# A helical minibinder against a Bacteroidota thiol peroxidase

The starting design is a 70-residue minibinder whose two helices lie against the N-terminal helical stretch of a thiol peroxidase from Bacteroidota. All structures and binding effects described here are computed predictions, not measurements.

Target: MNKKNKHQLLCTTLVLAASCFSITNGAFAQGKTAVNQSTKANKTAHMEETNGTTITLGGNTIHTVGKLPAVGTQVKDFTLTAVDLKEKTFSDYKGKYVIMNIFPSVNTGICSKSVRKFNEEAASLKNTTVLCISKDLPFAQKEFCGAQGIDHVVMLSDFRNDFGNTYGVQIKDGPMKGLLSRAVIVVDPEGKIVYEQQVPEIGQEPDYTAAKAAIK

Starting binder: DHELEDAARILEMMIRFLERQIRYLKNYIRYFVTDERERRRYERRIRAMEKLLRAAKRQLAEVRREMRSQ

Backbone model:
């Protein structure tokens, strides 16, 4: 073998990397620059945008209606609808660790993956209940669970409730407006929030390892 | 060989990134793009990424072969 073959391999690798950078509009190189935004954004617009969280959908900026409750605070009470159409509150789960897996819909392949992942792992979690929370109708949640063999997590619907606003996770603009964003909250047995993640891109999976590490 | 190891790491990172981007864009189009002209633009970008992904995989195999012959 000669040094010329090695140099050709390295050169071709650099060309491929440059092509990746070009095709992805620089996202491969970490996607850092907003080249020039400009506008003299007035204070009113900025204040309205900072009331929620900035996230992305396929790289396009969208916003939530608010922010997750702070780690270290008590869980905010909620009412959600179970697959049998009965209402549940946080007190139904008090005394256990609670993982709230929040997402737009079971009908998207990306979001349903987190439900399946938590379902697989829930059996090994000591003294823990996993709540999978979306705006899906309970009928759609029940059908999804039957079709996918989901039986270790609790499906809860916000279709007629106010969880999305109370927890600041509802999407307020863009094509998914009204659905819940992707987030994970872990609550200890006494009702204190011990971990939270607002997932910054709708297509990104949550950090399962960090969520599980919050359970003692 | 340090240079070949770096090339392999770059290619591995690029492959993971492209696979993630292709998956994201395919789901985005499926659920959220209703305009056919916009859809075709995204589909062209996805096909370009798939072509690059295949080239990156072939290049990684060649780099690994060269590393084994060291």
């Amino acid at each position: 073998m000669n040094k010329k073959n090695k140099h050709q391999l390295l050169c071709t690798t650099l060309v491929l990397a440059a092509s990746c950078f070009s095709i992805t509009n620089g996202a491969f190189a970490q996607g850092k620059t907003a080249v020039n935004q400009s506008t003299k954004a007035n204070k009113t617009a900025h204040m309205e945008e900072t009331n929620g969280t900035t996230i992305t959908l396929g790289g396009n900026t969208i916003h939530t209606v608010g922010k997750l409750p702070a780690v270290g605070t008590q869980v905010k009470d909620f009412t959600l609808t179970a697959v049998d159409l009965k209402e549940k509150t946080f007190s139904d789960y008090k005394g256990k660790y609670v993982i709230m897996n929040i997402f737009p819909s079971v009908n998207t392949g990306i979001c349903s993956k987190s439900v399946r992942k938590f379902n697989e792992e829930a059996a090994s979690l000591k003294n823990t209940t996993v709540l999978c929370i979306s705006k899906d109708l309970p009928f759609a949640q029940k059908e999804f669970c039957g079709a996918q063999g989901i039986d270790h997590v609790v499906m809860l619907s916000d279709f007629r409730n106010d969880f999305g606003n109370t927890y600041g996770v509802q999407i307020k603009d863009g094509p998914m407006k009204g659905l819940l964003s992707r987030a994970v909250i872990v609550v200890d047995p006494e009702g204190k929030i011990v971990y939270e993640q607002q997932v910054p891109e709708i297509g990104q999976e949550p950090d399962y390892t960090a969520a599980k590490a919050a359970i003692k | 060989d340090h240079e070949l190891e770096d090339a392999a790491r770059i290619l591995e990172m690029m492959i993971r990134f492209l696979e993630r981007q292709i998956r994201y864009l395919k789901n985005y189009i499926r659920y959220f793009v209703t305009d056919e002209r916009e859809r075709r633009r995204y589909e062209r970008r996805i096909r370009a990424m798939e072509k690059l992904l295949r080239a990156a995989k072939r290049q990684l195999a060649e780099v690994r072969r060269e590393m084994r012959s060291q």

The binder's Met14, Phe17, Leu18 and Leu52 gather around target Cys20, while its Asp1 and Glu3 form salt bridges with target Lys6. At the far end of the first helix, binder Tyr31 and Phe32 reach target Thr108 and Leu57, respectively. Each variant is made from and compared with the reference, the best design so far.

## The end of the first helix and the target's N-terminal stretch

The substitution p.Tyr31Glu is a predicted loss. Tyrosine rests against target Thr108, and with glutamate the binder cannot be placed reliably. A short, charged side chain is probably a poor replacement for the ring's surface.

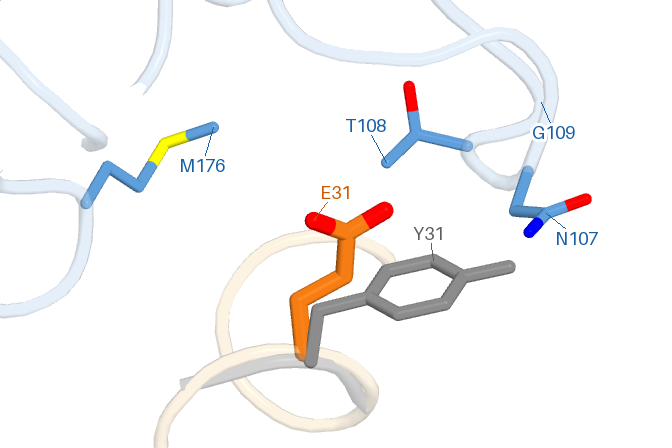
Binder p.Tyr31Glu overlaid on the reference pose, with the old side chain gray, the new one orange, and target residues including Thr108 and Met176 blue. Each close-up shows one of several predicted models, with close polar atoms joined by dashes; only those that persist from model to model count as bonds in the text.

In the second helix, p.Glu62Phe is predicted to diminish binding. The glutamate only grazes target Leu9, and the variant has no dependable docking geometry. So marginal a contact does not explain the loss.

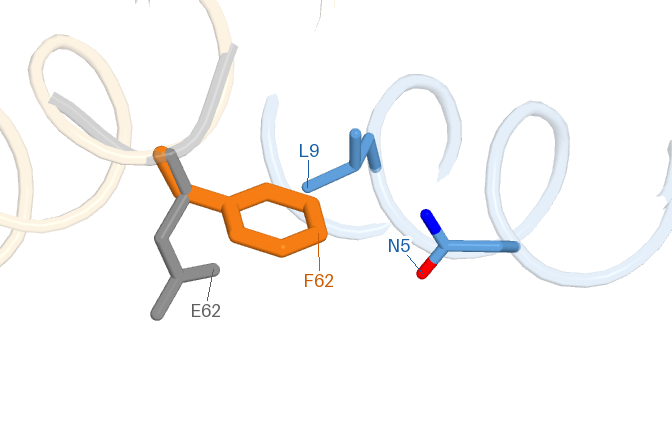
Binder p.Glu62Phe overlaid on the reference pose near target Asn5 and Leu9.

Introducing p.Leu52Phe is predicted to destabilize the complex. Leucine fits against target Leu16, Ser19 and Cys20. A larger, rigid ring may crowd that patch, though the variant's placement is too uncertain to show this.

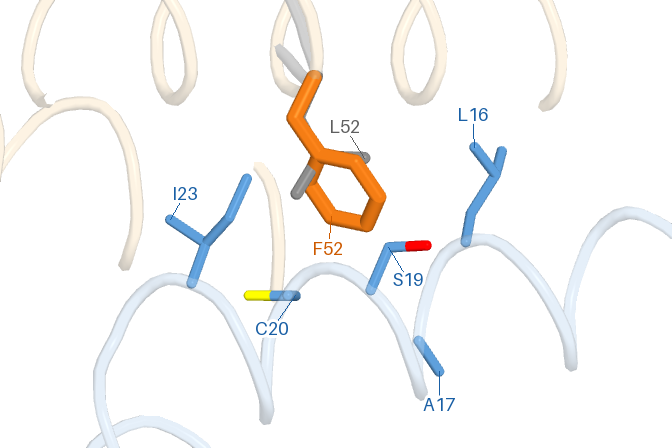
Binder p.Leu52Phe overlaid on the reference pose beside target Leu16, Ser19 and Cys20.

With p.Phe32Glu, the result is a predicted loss. Phenylalanine makes a nonpolar contact with target Leu57, for which a carboxylate is presumably ill suited. No trustworthy arrangement emerges for the variant.

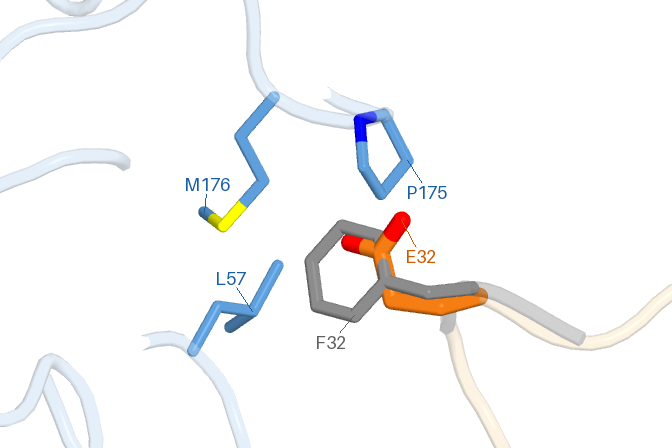
Binder p.Phe32Glu overlaid on the reference pose near target Leu57, Pro175 and Met176.

The p.Met14Tyr variant is predicted to diminish binding. Methionine threads among target Leu16, Ala17, Cys20 and Phe28, whereas tyrosine leaves the binding mode unresolved. This site may need a flexible, nonpolar chain. The starting design remains the reference.

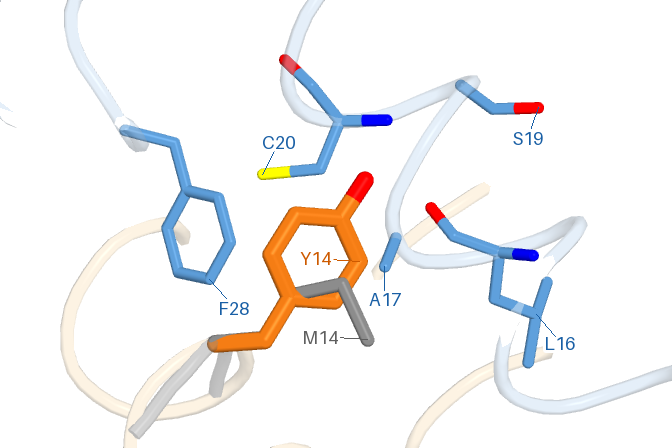
Binder p.Met14Tyr overlaid on the reference pose among target Leu16, Ala17, Cys20 and Phe28.

## The target's loops and the Leu57 patch

Together, p.Asn27Ala and p.Val63Ile give a large predicted gain. Binder Asn27 has no steady partner, but alanine sits against target Pro175. Binder Val63 merely brushes target Leu9 and Thr13, while the longer isoleucine settles onto Leu9.

The binder also shifts: its Met13 reaches target Phe159, its Phe17 reaches target Asp136 and Leu137, and its Met14 leaves target Cys20. Better nonpolar fit plausibly favors this seating, but neither substitution can be credited alone. Both are carried forward in the new reference.

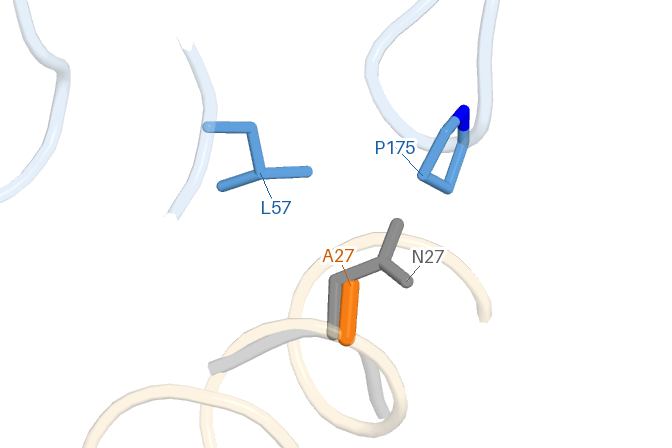
Binder p.Asn27Ala near target Leu57 and Pro175, with the old binder superposed on the new pose.

On this background, p.Tyr31Glu is predicted to destabilize the complex severely. In the reference, the tyrosine now lies across target Leu57, Gly58 and Asn60 and hydrogen-bonds to Asn60. The glutamate variant cannot be positioned with confidence, again suggesting that the ring matters.

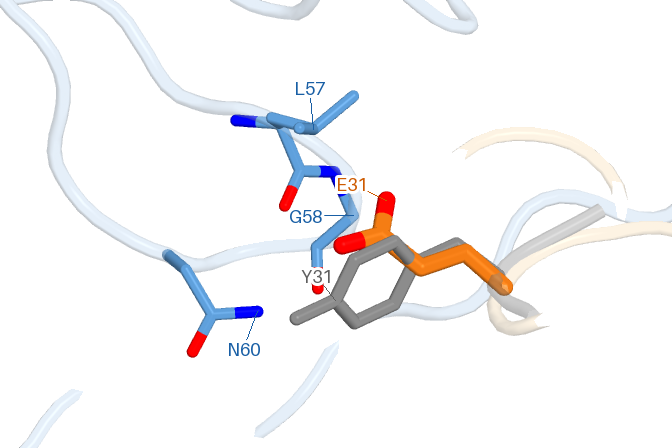
Binder p.Tyr31Glu overlaid on the reference pose beside target Leu57, Gly58 and Asn60.

Combining p.Arg20Glu with p.Tyr31Met produces a large predicted loss. Binder Arg20 lies against target Gly178 and Leu179, close to the like charge of Lys135. Reversing the charge might seem helpful, yet the glutamate only skims target Ala34 and Asn60 in a shifted pose. Binder Met31 meets target Ile202 in place of the Leu57 patch, and the binder's Met13 and Phe17 lose their recently acquired contacts. Either substitution could be responsible.

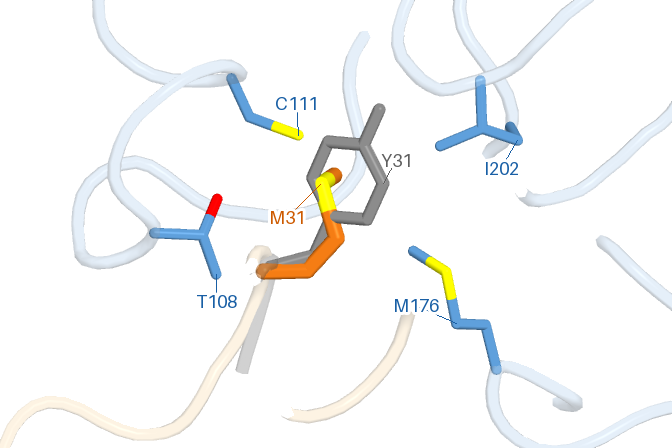
Binder p.Tyr31Met near target Met176 and Ile202, with the old binder superposed on the new pose.

The pair p.Glu3Asp and p.Phe32His is predicted to diminish binding sharply. In the reference, binder Glu3 touches target Leu10 and forms a salt bridge with target Lys6, while binder Phe32 nestles among target Leu57, Gly58, Ile110 and Gly203. The variant has no reliable placement, and the shorter acid, the more polar ring or both may be at fault.

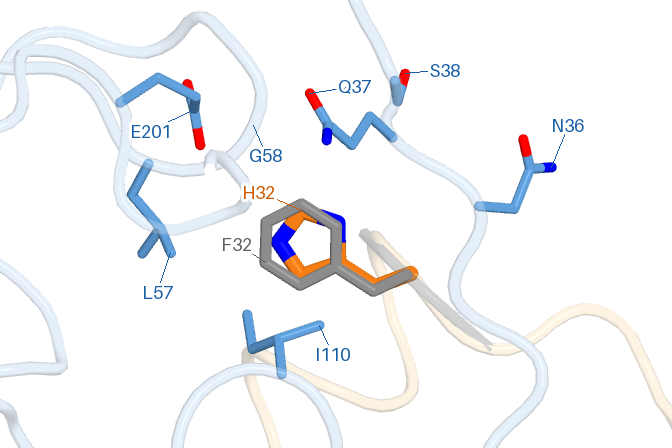
Binder p.Phe32His from the paired variant, overlaid on the reference pose near target Leu57, Gly58 and Ile110.

Alone, p.Phe32His is a large predicted loss, so it suffices without the change at binder position 3. The docking is again uncertain. Imidazole is smaller and more polar than phenyl, and probably suits target Leu57 and Ile110 less well.

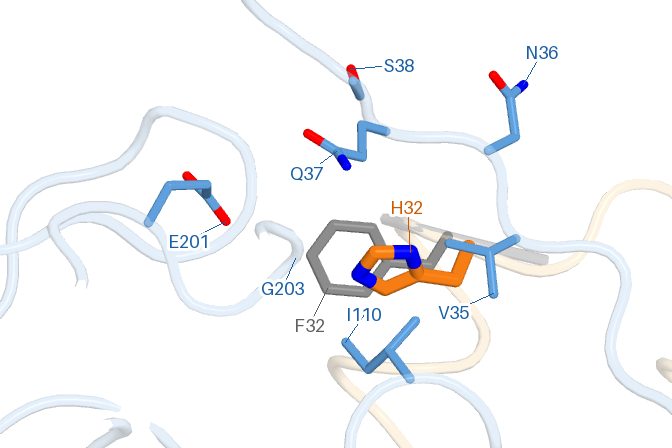
Binder p.Phe32His overlaid on the reference pose near target Ile110, Glu201 and Gly203.

At the same position, p.Phe32Tyr is predicted to destabilize the complex. Tyrosine keeps phenylalanine's contacts, adds target Ile202, and hydrogen-bonds to target Glu201 and the backbone of Gly58 and Gly203. These contacts do not account for the loss; perhaps the new bonds fail to repay the cost of stripping water from the hydroxyl.

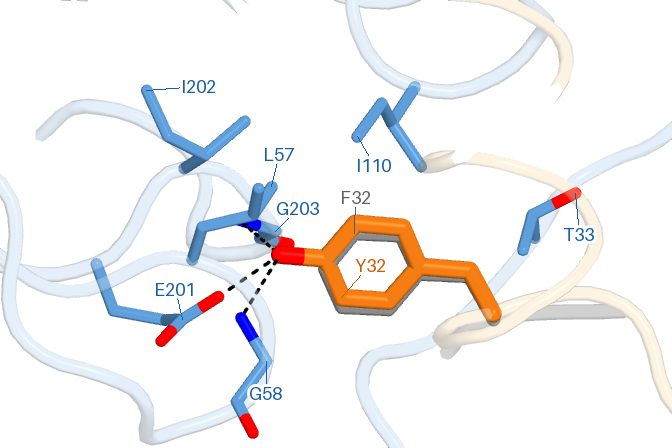
Binder p.Phe32Tyr among target Leu57, Gly58, Glu201, Ile202 and Gly203.

## Around target Thr24 and Asn107

The substitution p.Phe17Tyr is predicted to boost binding. The ring keeps its place against target Cys20, Thr24, Asp136 and Leu137 and gains a hydrogen bond to target Asn107. Here the hydroxyl seems to find a suitable partner without disturbing the packing. This variant becomes the reference.

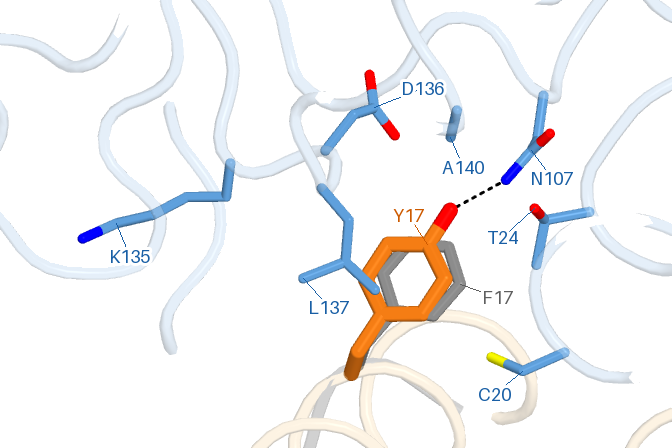
Binder p.Phe17Tyr among target Cys20, Thr24, Asn107, Asp136 and Leu137.

Pairing p.Ile10Leu with p.Arg45Lys leaves predicted binding about the same. Binder position 10 stays at the fringe of the interface. At position 45, arginine's contact with target Phe28 gives way to lysine's contacts with target Ile23 and Thr24, plus hydrogen bonds to the Thr24 backbone and to Asn107. The exchange brings no evident net benefit, and neither substitution is kept.

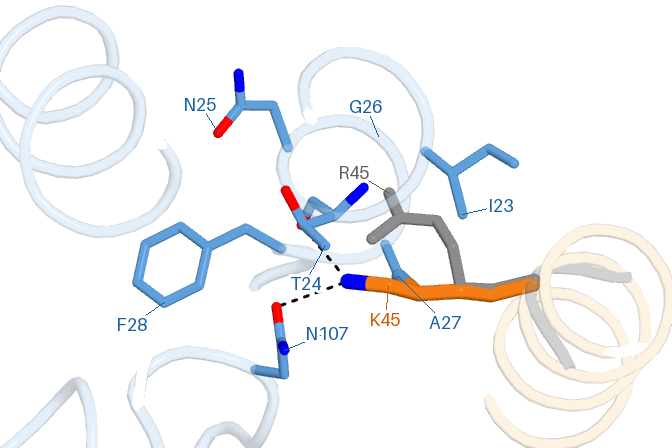
Binder p.Arg45Lys beside target Ile23, Thr24, Phe28 and Asn107.

## The aromatic face of the first helix

For p.Phe32Ile, predicted binding is essentially unchanged. In the current reference, phenylalanine contacts target Leu57, Gly58, Glu201, Ile202 and Gly203; isoleucine retains Leu57 and Gly203. Elsewhere, binder Tyr17 gains a hydrogen bond to target Asp136, while binder Tyr31 loses its contact with target Gly58 and its bond to Asn60. Set beside glutamate, histidine and tyrosine, this suggests that position 32 needs hydrophobicity more than aromaticity. The reference keeps phenylalanine.

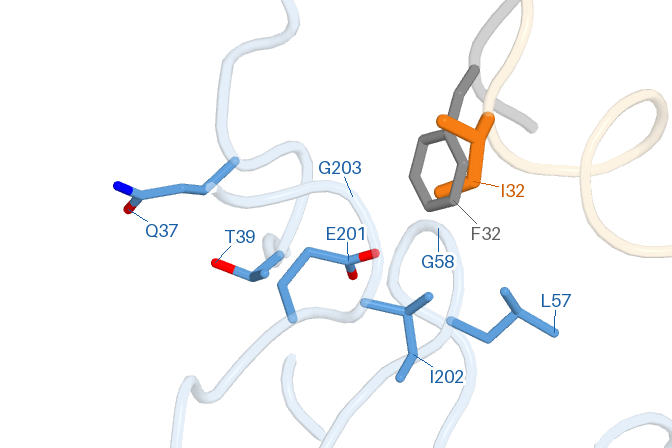
Binder p.Phe32Ile near target Leu57, Glu201, Ile202 and Gly203.

Made in the Tyr17-bearing binder, p.Tyr31Glu brings a large predicted loss. Glutamate preserves the contact with target Gly58 and a hydrogen bond to Asn60, but gives up tyrosine's packing against Leu57 and Asn60. That points to the ring's broad surface as the more valuable feature.

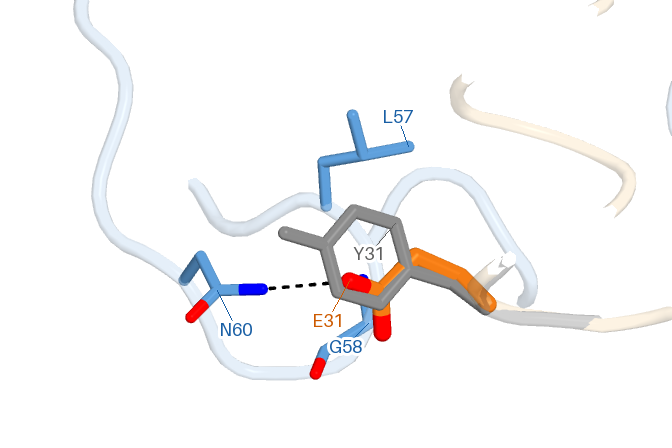
Binder p.Tyr31Glu beside target Leu57, Gly58 and Asn60.

The p.Tyr24Ser variant is predicted to diminish binding. Tyrosine sits among target Pro104, Ser105, Thr108, Met176 and Leu179 and hydrogen-bonds to Thr108. Serine reaches only Met176, probably leaving the site underfilled. New contacts from binder Glu38 to target Thr33 and from binder Arg45 to target Thr24 do not make up the difference.

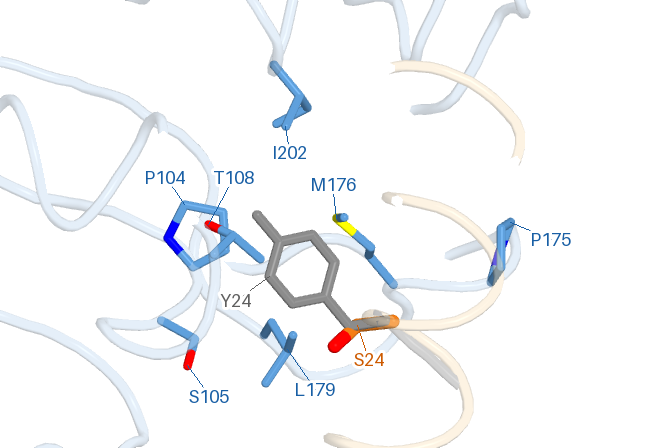
Binder p.Tyr24Ser among target Pro104, Thr108, Met176 and Leu179.

Jointly, p.Leu18Val and p.Tyr28Leu are predicted to destabilize the complex greatly. Valine still touches target Cys20, as leucine does. Binder Tyr28 leans on target Thr108 and Ile110 and bonds to the Ile110 backbone, whereas its replacement meets target Pro175 in a displaced pose. The binder also loses Arg20's contact with target Gly178, Tyr24's with target Pro104 and Tyr31's bond to target Asn60. Removing the ring is a plausible cause, but the substitutions are not tested separately.

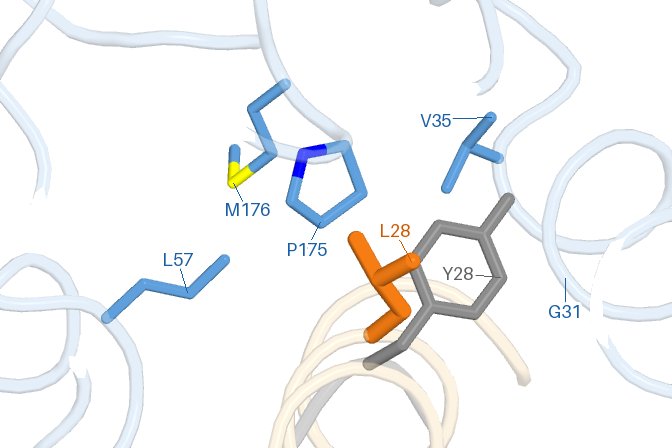
Binder p.Tyr28Leu near target Pro175 and Met176, with the old binder superposed on the new pose.

With p.Tyr24Trp, there is no appreciable change in predicted binding. Tryptophan keeps target Pro104, Thr108, Met176 and Leu179, trades Ser105 for Ile202, and still hydrogen-bonds to Thr108. Binder Thr34 also picks up target Asn36. Either large aromatic appears able to fill this site, and tyrosine stays.

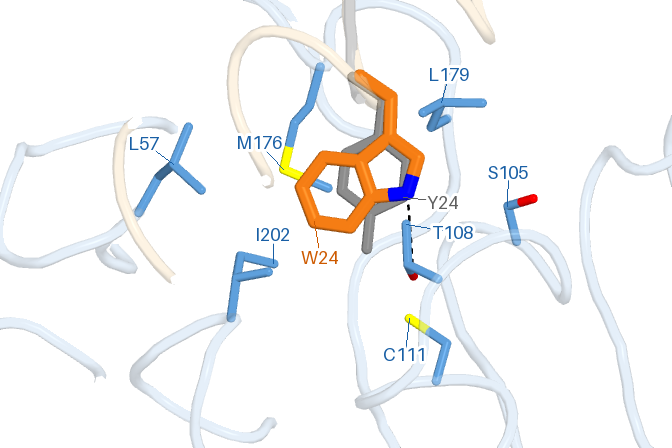
Binder p.Tyr24Trp among target Thr108, Met176, Leu179 and Ile202.

## The interface as a whole

The best design carries p.Phe17Tyr, p.Asn27Ala and p.Val63Ile, and represents a large predicted gain over the start, with a confidently modelled interface.

Final binder: DHELEDAARILEMMIRYLERQIRYLKAYIRYFVTDERERRRYERRIRAMEKLLRAAKRQLAEIRREMRSQ

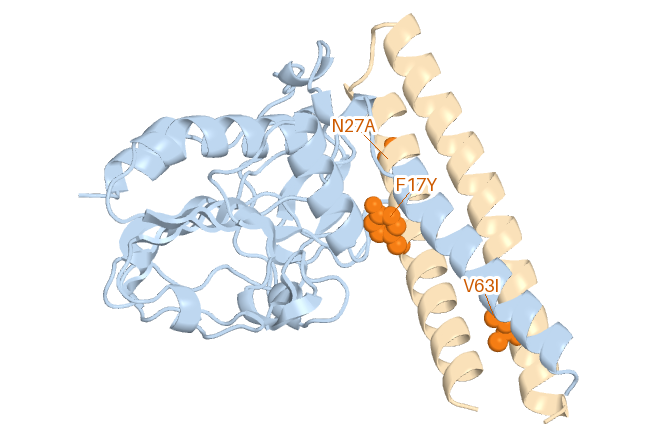
The final complex, with the target pale blue, the binder pale orange and the side chains that differ from the start shown as orange spheres.

The predictions favor a binder that engages both the target's N-terminal helical stretch and its adjoining loops. Along that stretch, they favor methionine at binder position 14 and leucine at 52 over the aromatics tried. Alanine at 27 and isoleucine at 63 are favored as a pair, meeting target Pro175 and Leu9.

Much of the modelled interface rests on the binder's first helix. Position 17 does better with tyrosine, which reaches target Asn107, and position 24 with a large aromatic that can hydrogen-bond to target Thr108. Position 31 favors tyrosine over the target's Leu57 patch, and position 32 a nonpolar residue such as phenylalanine or isoleucine. Binder Tyr28 looks worth keeping, though that evidence comes from a paired substitution. The predictions argue against glutamate at 31, polar groups at 32, a small side chain at 24 and phenylalanine at 62, and they reward an added hydrogen bond only at some sites.